Target, the LPS-assembly lipoprotein LptE from a Paracoccaceae bacterium: MLLLNKNIGGTLLLLCFLISCGFKPLSEANLNNSNIVGMGKFDLFFPTDEISFTIKEELLKDLGFPAQPIYKILVDNDLTSIKGLITKENEITRYNLVLKTTFKLISLKKNKQIFKKVIISQTAYSASKNVTGFATKTAQDSAKERLAKDIAKKITMELLMLSTEL

Starting minibinder: SPRSRRRLRRYEKLKREQQSGSPAARRAYLRRLYRRARELARMMARQIRRAGGNAKRLRMKYRRVMGLIREFKAALQ

Structure prediction before any mutation:
Amino acid sequence: MLLLNKNIGGTLLLLCFLISCGFKPLSEANLNNSNIVGMGKFDLFFPTDEISFTIKEELLKDLGFPAQPIYKILVDNDLTSIKGLITKENEITRYNLVLKTTFKLISLKKNKQIFKKVIISQTAYSASKNVTGFATKTAQDSAKERLAKDIAKKITMELLMLSTEL
Amino acid sequence: SPRSRRRLRRYEKLKREQQSGSPAARRAYLRRLYRRARELARMMARQIRRAGGNAKRLRMKYRRVMGLIREFKAALQ
Repeated sequence: MLLLNKNIGGTLLLLCFLISCGFKPLSEANLNNSNIVGMGKFDLFFPTDEISFTIKEELLKDLGFPAQPIYKILVDNDLTSIKGLITKENEITRYNLVLKTTFKLISLKKNKQIFKKVIISQTAYSASKNVTGFATKTAQDSAKERLAKDIAKKITMELLMLSTEL
Repeated sequence: SPRSRRRLRRYEKLKREQQSGSPAARRAYLRRLYRRARELARMMARQIRRAGGNAKRLRMKYRRVMGLIREFKAALQ
């Protein structure tokens, strides 16, 4: 019993060491730009409108400018305005803006769409009569910028999540 | 317009900084990804709490995202 356990114990320890020698951490591969999230791996083919450009600017901070990209990102934006607050005089004093962005990820190697998701962001801005038209326009522009930045953030988070699977 | 010119200058500055390959540009890139990954992990933790015991796949993804966070943190030190 002791002699048999002695020899089996030594063999089992060697097998444990051999098994662990072939393992590579998934997080190391993801960090080294080997899969999804890596500097320069994404080409951003976006429309030229203000919202799309703001999303592109923010994504370039997270993903870097393309350098031999292996993926392409497409976005399609749908901005809607909803009355948020109405006075007794039937005046709109606040608008809710909803930005729905269809995000698509295309593998350039496979020439194929590999992921699609609709991402939603919502915010509000003031439109009171007691606020100038210039101040209202500035508030509207600021709201659109916040929505676009939030969409870009959510796209980066989706790519980080995907990187744990690909 | 003046606004369009400011945006173009900002865009070109970012491009030059990233293409320089400088340690500062790489650190800024890693810091942004670290912040995004932490926010993602908080969102996933909330989803796991709401799902209760029916969240095995989401917990596995969460552990992998936490691994990314540790790698980013180590790279920033």

All structures and binding effects here are computed predictions, not experimental measurements.

## Mutant 1: R3K, R64Y

Binder Arg3 forms a salt bridge with target Glu50, and binder Arg64 rests against target Thr164. When R3K and R64Y are applied, predicted binding stays about the same, so the starting sequence remains the working design. Lys3 finds no lasting partner, while Tyr64 lies against target Ser163 and Thr164 and hydrogen-bonds to the serine. Either the salt bridge matters little or the tyrosine offsets its loss.

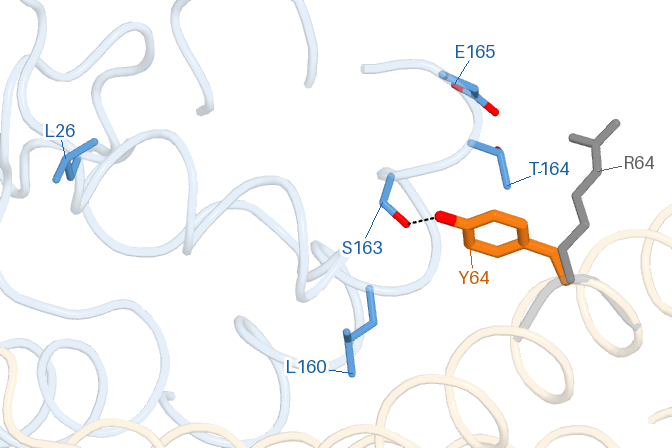
R64Y near target Ser163 and Thr164, with the old side chain in gray, the new one in orange and target residues in blue. In every panel, a dashed line is a polar contact in that particular model; the text counts only contacts that most of the models share.

## Mutant 2: R32W, L33H, R64S

Binder Arg32 pairs with target Glu58 and Asp62, despite lying against the like-charged Lys61. Binder Leu33 touches target Val37 and Asp62, and Arg64 meets Thr164. With R32W, L33H and R64S, the binder is expected to bind far less tightly, and the mutant is dropped. It docks differently: Trp32 and His33 move to target Phe65, His33 also reaches Pro66 and Ala67, and Ser64 only grazes Met39. Losing the arginine that engages the acidic patch plausibly unseats helix 2, though any of the mutations could contribute.

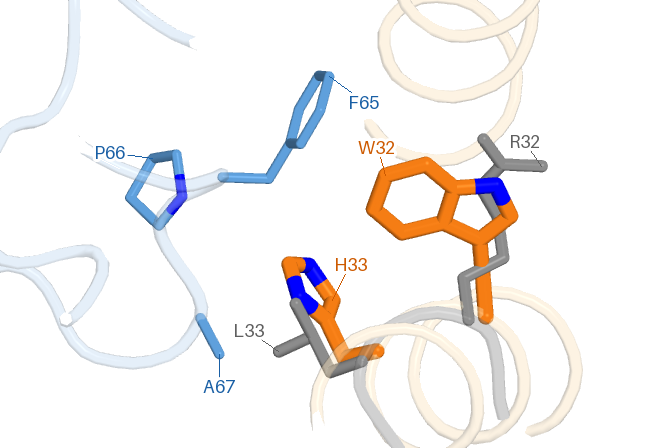
L33H and R32W near target Phe65, Pro66 and Ala67, with the old binder laid onto the new pose.

## Mutant 3: K61I, E71F

In helix 3, binder Lys61 makes a salt bridge with target Glu165, and Glu71 brushes target Leu31. With K61I and E71F installed, the model gives a roughly equivalent binder, and neither is kept. Ile61 settles against target Met161 and Phe71 against Leu31. Binder Arg57 takes over the pairing with Glu165, which may cushion the loss of the lysine.

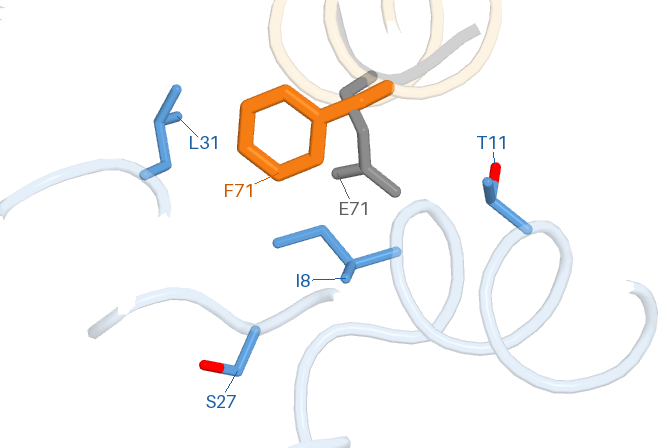
E71F near target Ser27 and Leu31.

## Mutant 4: R10A, M44K, L68N

Binder Arg10 pairs with target Glu57, Met44 lightly touches target Met161, and Leu68 sits against target Leu160. The interaction made by the R10A, M44K, L68N mutant is predicted to lose much of its strength against the working design, which stands. Ala10 has no stable contact, Lys44 lies against Met161, and Asn68 only skims target Leu160 and Ser163. Binder Tyr11 also leaves target Phe53, and Gln18 leaves Met39. Removing a salt bridge while placing polar groups on a hydrophobic surface probably explains the drop, but the shares cannot be separated.

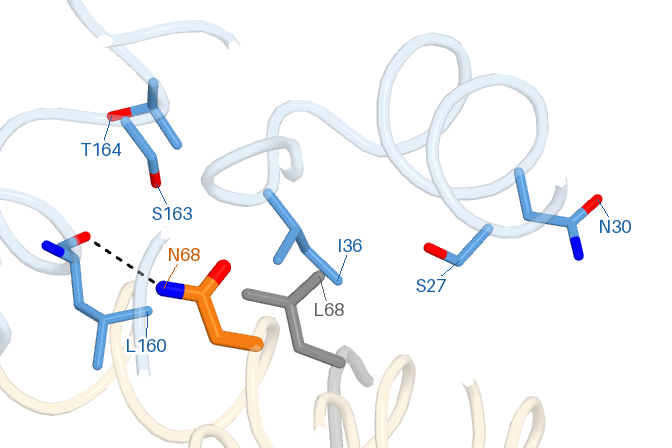
L68N near target Leu160 and Ser163.

## Mutant 5: Y11F, R32H, G67F

Binder Tyr11 lies across target Phe53, Leu60 and Phe65, Arg32 pairs with target Glu58 and Asp62, and Gly67 has no regular partner. When Y11F, R32H and G67F are applied, predicted contact with the target weakens, and they are discarded. Phe11 keeps the tyrosine's partners and adds target Lys56, while Phe67 stays unengaged. His32 touches target Lys61 and Asp62 but forms no salt bridge. As in mutant 2, lost charge at position 32 is a likely cause, though it is not tested alone.

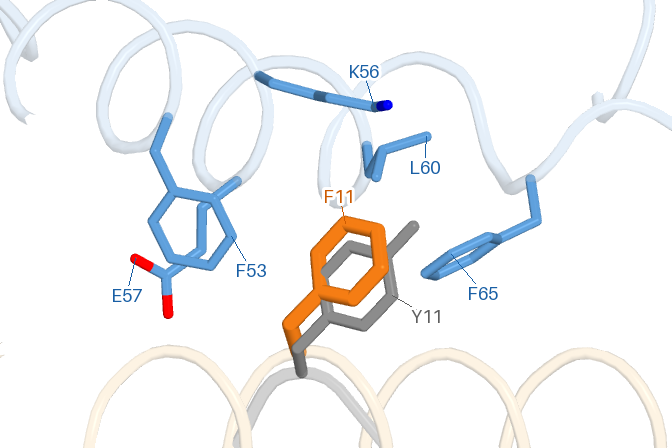
Y11F near target Phe53, Lys56, Leu60 and Phe65.

## Mutant 6: Q18Y, E39Q

Binder Gln18 hydrogen-bonds to the backbone of target Leu60 and Phe65 and touches Met39 and Gly64. Binder Glu39 pairs with target Lys153 beside Met157. With Q18Y and E39Q, the binder is expected to bind less tightly, so the working design is unchanged. Tyr18 covers the same surface without the backbone hydrogen bonds, and neutral Gln39 hardly reaches its former partners. Binder Met44 gains contact with target Met161, apparently too little to replace these polar interactions.

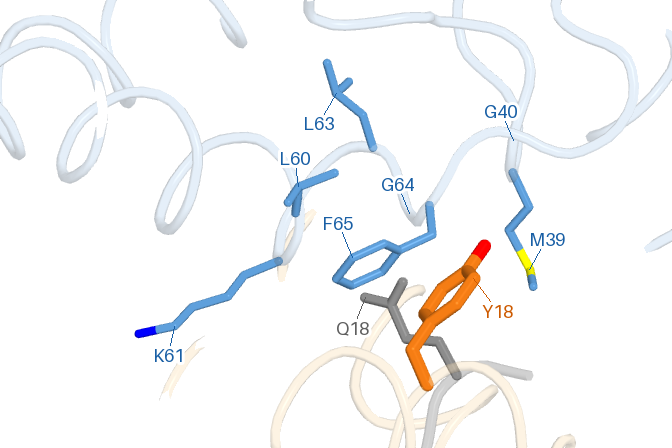
Q18Y near target Met39, Leu60, Gly64 and Phe65.

## Mutant 7: R3S, R64K

Binder Arg3 pairs with target Glu50, and Arg64 leans on target Thr164. With R3S and R64K installed, the binder should prove about equivalent in the model, and the pair is not adopted. Ser3 holds no contact, and binder Arg7 loses its hydrogen bond to target Thr54. Lys64 adds a hydrogen bond to the Thr164 backbone, and binder Met44 engages target Met161. Together with mutant 1, this suggests that the Arg3 salt bridge is expendable, at least alongside a new hydrogen bond from position 64.

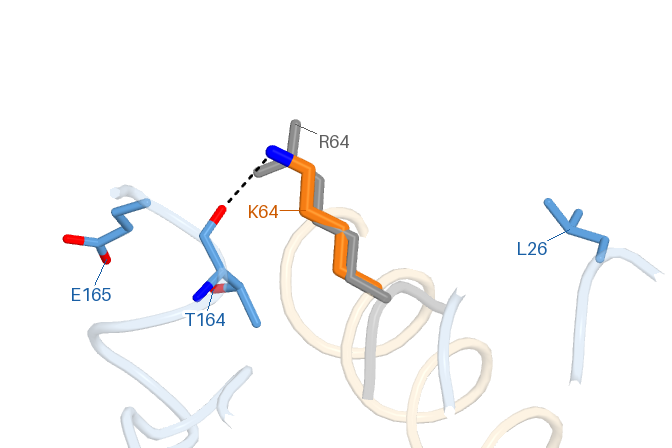
R64K near target Thr164 and Glu165.

## Mutant 8: R7K, R64K, F72Y

Binder Arg7 bridges target Glu50 and Glu57, hydrogen-bonds to Thr54 and lies against Phe53. Binder Arg64 touches target Thr164, and Phe72 touches target Leu31 and Leu160. The interaction made by the R7K, R64K, F72Y mutant gains predicted strength, and this becomes the working design with all three mutations. Lys7 keeps the old partners except Glu57, Lys64 bonds to the Thr164 backbone, and Tyr72 retains the phenylalanine's contacts. Binder Met44 again meets target Met161. Those additions also appear in mutant 7 without a net gain, so the contacts do not fully explain the improvement.

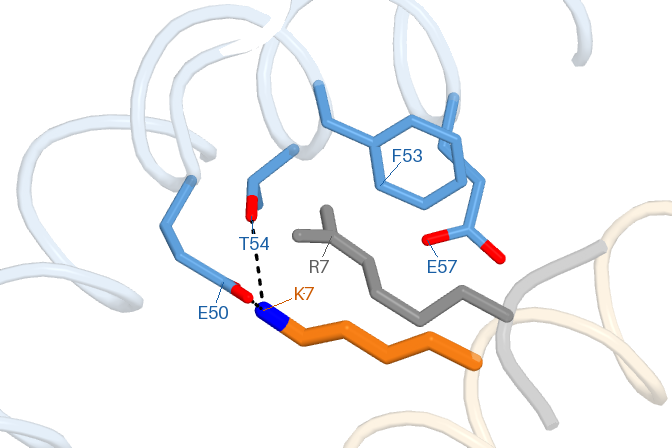
R7K near target Glu50, Phe53, Thr54 and Glu57.

## Mutant 9: Y29I, E71Q

Binder Tyr29 hydrogen-bonds to the backbone of target Met39 and rests against Met39, Asp62 and Leu63. Binder Glu71 now lies against target Leu26 and Leu31. When Y29I and E71Q are applied, predicted contact with the target strengthens, and both join the working design. Ile29 fits against target Met39, Leu63 and Gly64, while Gln71 just brushes Val37.

Helix 1 also shifts its contacts. Binder Leu8 reaches target Phe53, and Tyr11 gains Lys56 and Glu57, while Tyr11 and Leu14 leave Phe65 and Gln18 leaves Met39. The smaller hydrophobic residue at 29 may let the binder seat better, though removing the charge at 71 could also help.

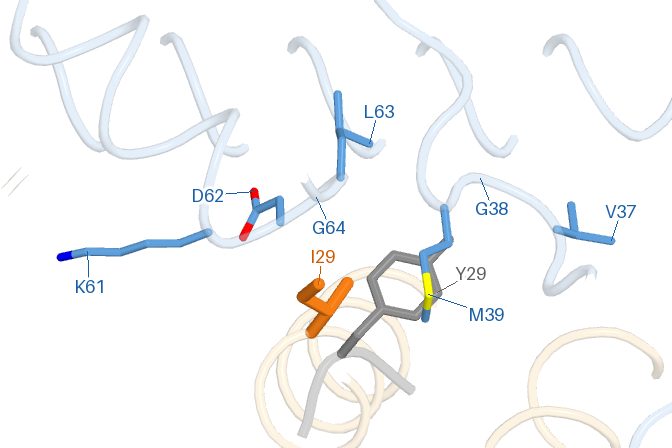
Y29I near target Met39, Asp62, Leu63 and Gly64.

## Mutant 10: K7R, I29Y

Binder Lys7 pairs with target Glu50 and touches Phe53, and Ile29 sits against target Met39, Leu63 and Gly64. With K7R and I29Y, both starting residues, the binder is expected to bind less tightly, so Lys7 and Ile29 stay. Arg7 recovers target Glu57 and Thr54, and Tyr29 recovers its backbone hydrogen bond. However, binder Leu8 loses target Phe53, and Tyr11 trades Lys56 and Glu57 for Phe65. The seating of helix 1 may matter more than these extra polar bonds.

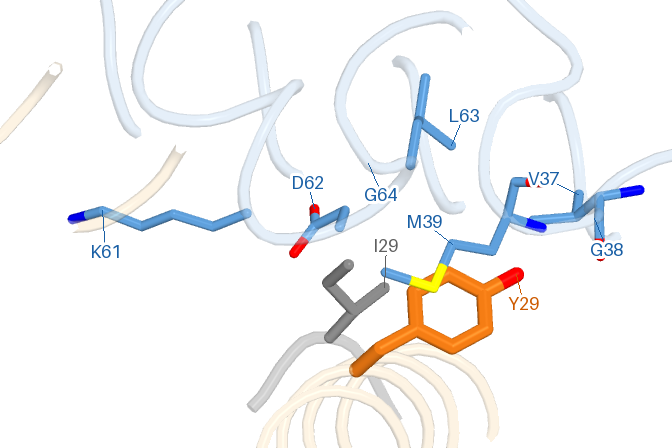
I29Y near target Met39, Asp62, Leu63 and Gly64.

## Mutant 11: L14F, K61L

Binder Leu14 rests on target Leu60 and Lys61, while the binder's own Lys61 touches target Met161 and pairs with Glu165. With L14F and K61L installed, the model gives an inferior binder, which is set aside. Phe14 additionally reaches target Phe65, and binder Leu61 touches Glu165 without a salt bridge. Binder Lys7 and Leu8 both lose target Phe53, and Tyr11 exchanges Lys56 for Phe65. The larger ring may disturb how helix 1 lies, although the lost charge is also a candidate.

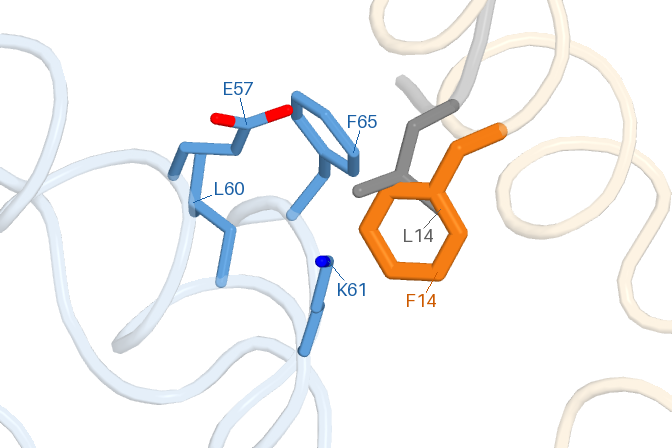
L14F near target Leu60, Lys61 and Phe65.

## Mutant 12: M43Q, K61L

Binder Met43 lies against target Met157, and binder Lys61 contacts target Met161 and Glu165. The interaction made by the M43Q, K61L mutant is predicted to keep roughly the strength of the working design, which is retained. Gln43 still meets Met157, and Leu61 again lacks the salt bridge. Binder Ser4 and Arg26 add hydrogen bonds to target Glu50 and the Asn33 backbone, respectively, and binder Leu68 replaces Leu40 against target Leu160. Since K61L is tolerated here, L14F is the likelier liability in mutant 11.

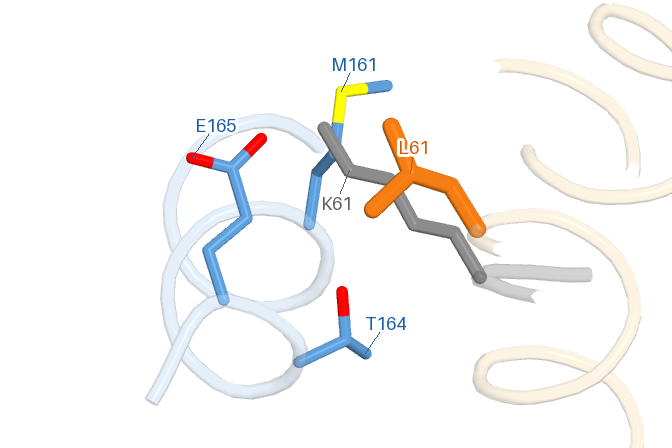
K61L near target Met161 and Glu165.

## Mutant 13: L33V, A74L

Binder Leu33 touches target Met39 and Asp62, and Ala74 has no consistent partner. When L33V and A74L are applied, predicted contact with the target persists about unchanged, and neither is carried forward. Val33 meets target Val37, and Leu74 reaches target Asn30. Binder Ile29 moves from target Met39 and Leu63 to Gly38, and Arg32 loses some contact with Asp62, while binder Ala37 gains target Leu160 and Tyr72 gains Leu31. The gains and losses seem to cancel.

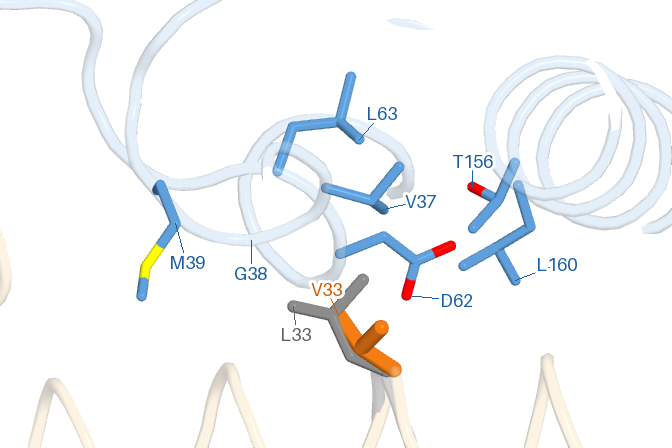
L33V near target Val37, Met39 and Asp62.

## Mutant 14: K13R, K15R, I29Y

Binder Lys13 has no lasting contact, Lys15 touches target Phe65, and Ile29 meets target Met39, Leu63 and Gly64. With K13R, K15R and I29Y, the binder is expected to bind less tightly, and the working design stands. The arginines behave much like the lysines, while Tyr29 hydrogen-bonds to the backbone of target Val37 and Met39. As in mutant 10, binder Leu8 leaves target Phe53, and Tyr11 gives up Lys56 and Glu57 for Phe65. This recurrence points to Tyr29, although it is never changed alone.

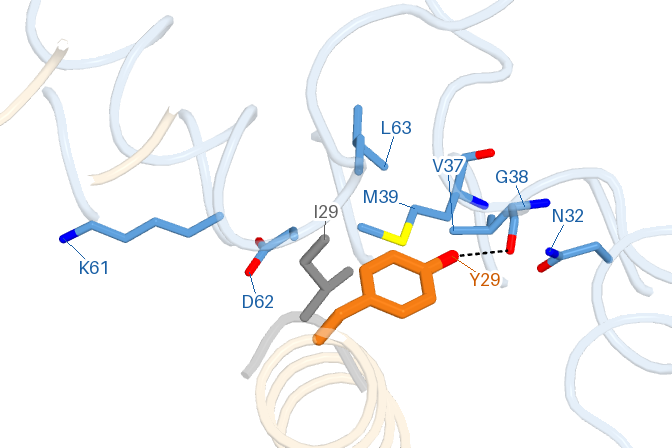
I29Y near target Val37, Met39, Asp62 and Leu63.

## Mutant 15: K15E, M44L

Binder Lys15 lies against target Phe65, and Met44 against target Met161. With K15E and M44L installed, the binder should prove about equivalent in the model, and neither is kept. Glu15 touches target Leu60 and Phe65, Leu44 preserves the Met161 contact, and binder Arg26 reaches target Met39. Position 15 faces nonpolar residues, which may be why reversing its charge matters little.

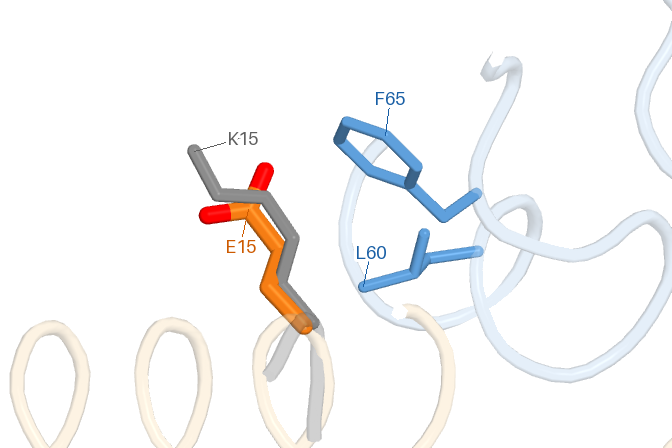
K15E near target Leu60 and Phe65.

## What the predictions favor

The best design is mutant 9, which carries R7K, Y29I, R64K, E71Q and F72Y. It is predicted to bind far better than the start, with a confidently modelled interface.

Final sequence: SPRSRRKLRRYEKLKREQQSGSPAARRAILRRLYRRARELARMMARQIRRAGGNAKRLRMKYRKVMGLIRQYKAALQ

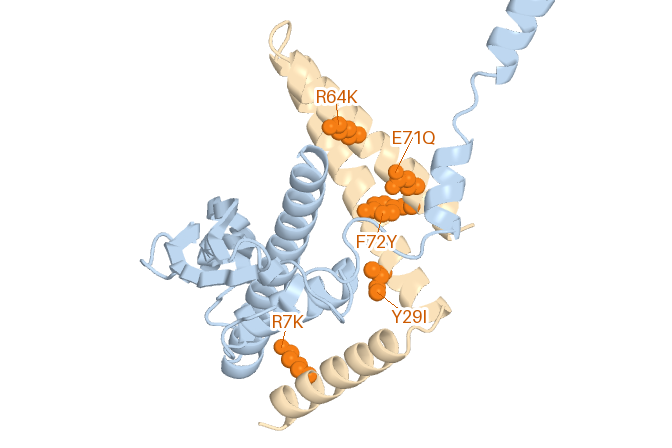
The final complex, with the target in pale blue, the binder in pale orange and side chains that differ from the start as orange spheres.

Because mutations come in groups, preferences at single positions are inferences. On binder helix 1, the predictions favor positive residues at 7 and 10 facing target Glu50 and Glu57. Binder Leu8, Tyr11 and Leu14 cover target Phe53 and Leu60, and Gln18 supplies an amide for the backbone of target Leu60 and Phe65.

On helix 2, they favor a compact hydrophobic residue at 29, against target Met39 and Leu63. Charges are matched, with binder Arg32 facing target Glu58 and Asp62, Arg36 facing Asp62, and Glu39 facing Lys153. Nonpolar residues at binder positions 40 and 44 suit the target's Met157, Leu160 and Met161 surface.

On helix 3, binder Lys64 and Tyr72 hydrogen-bond to the backbone of target Thr164 and Val37, respectively, and Leu68 adds hydrophobic contact with Val37. Binder positions 3, 15, 43 and 61 appear more forgiving.

The predictions argue against aromatic rings at binder positions 14, 18 and 29, against removing charge at 10, 32 or 39, and against polar or charged residues at 44 and 68.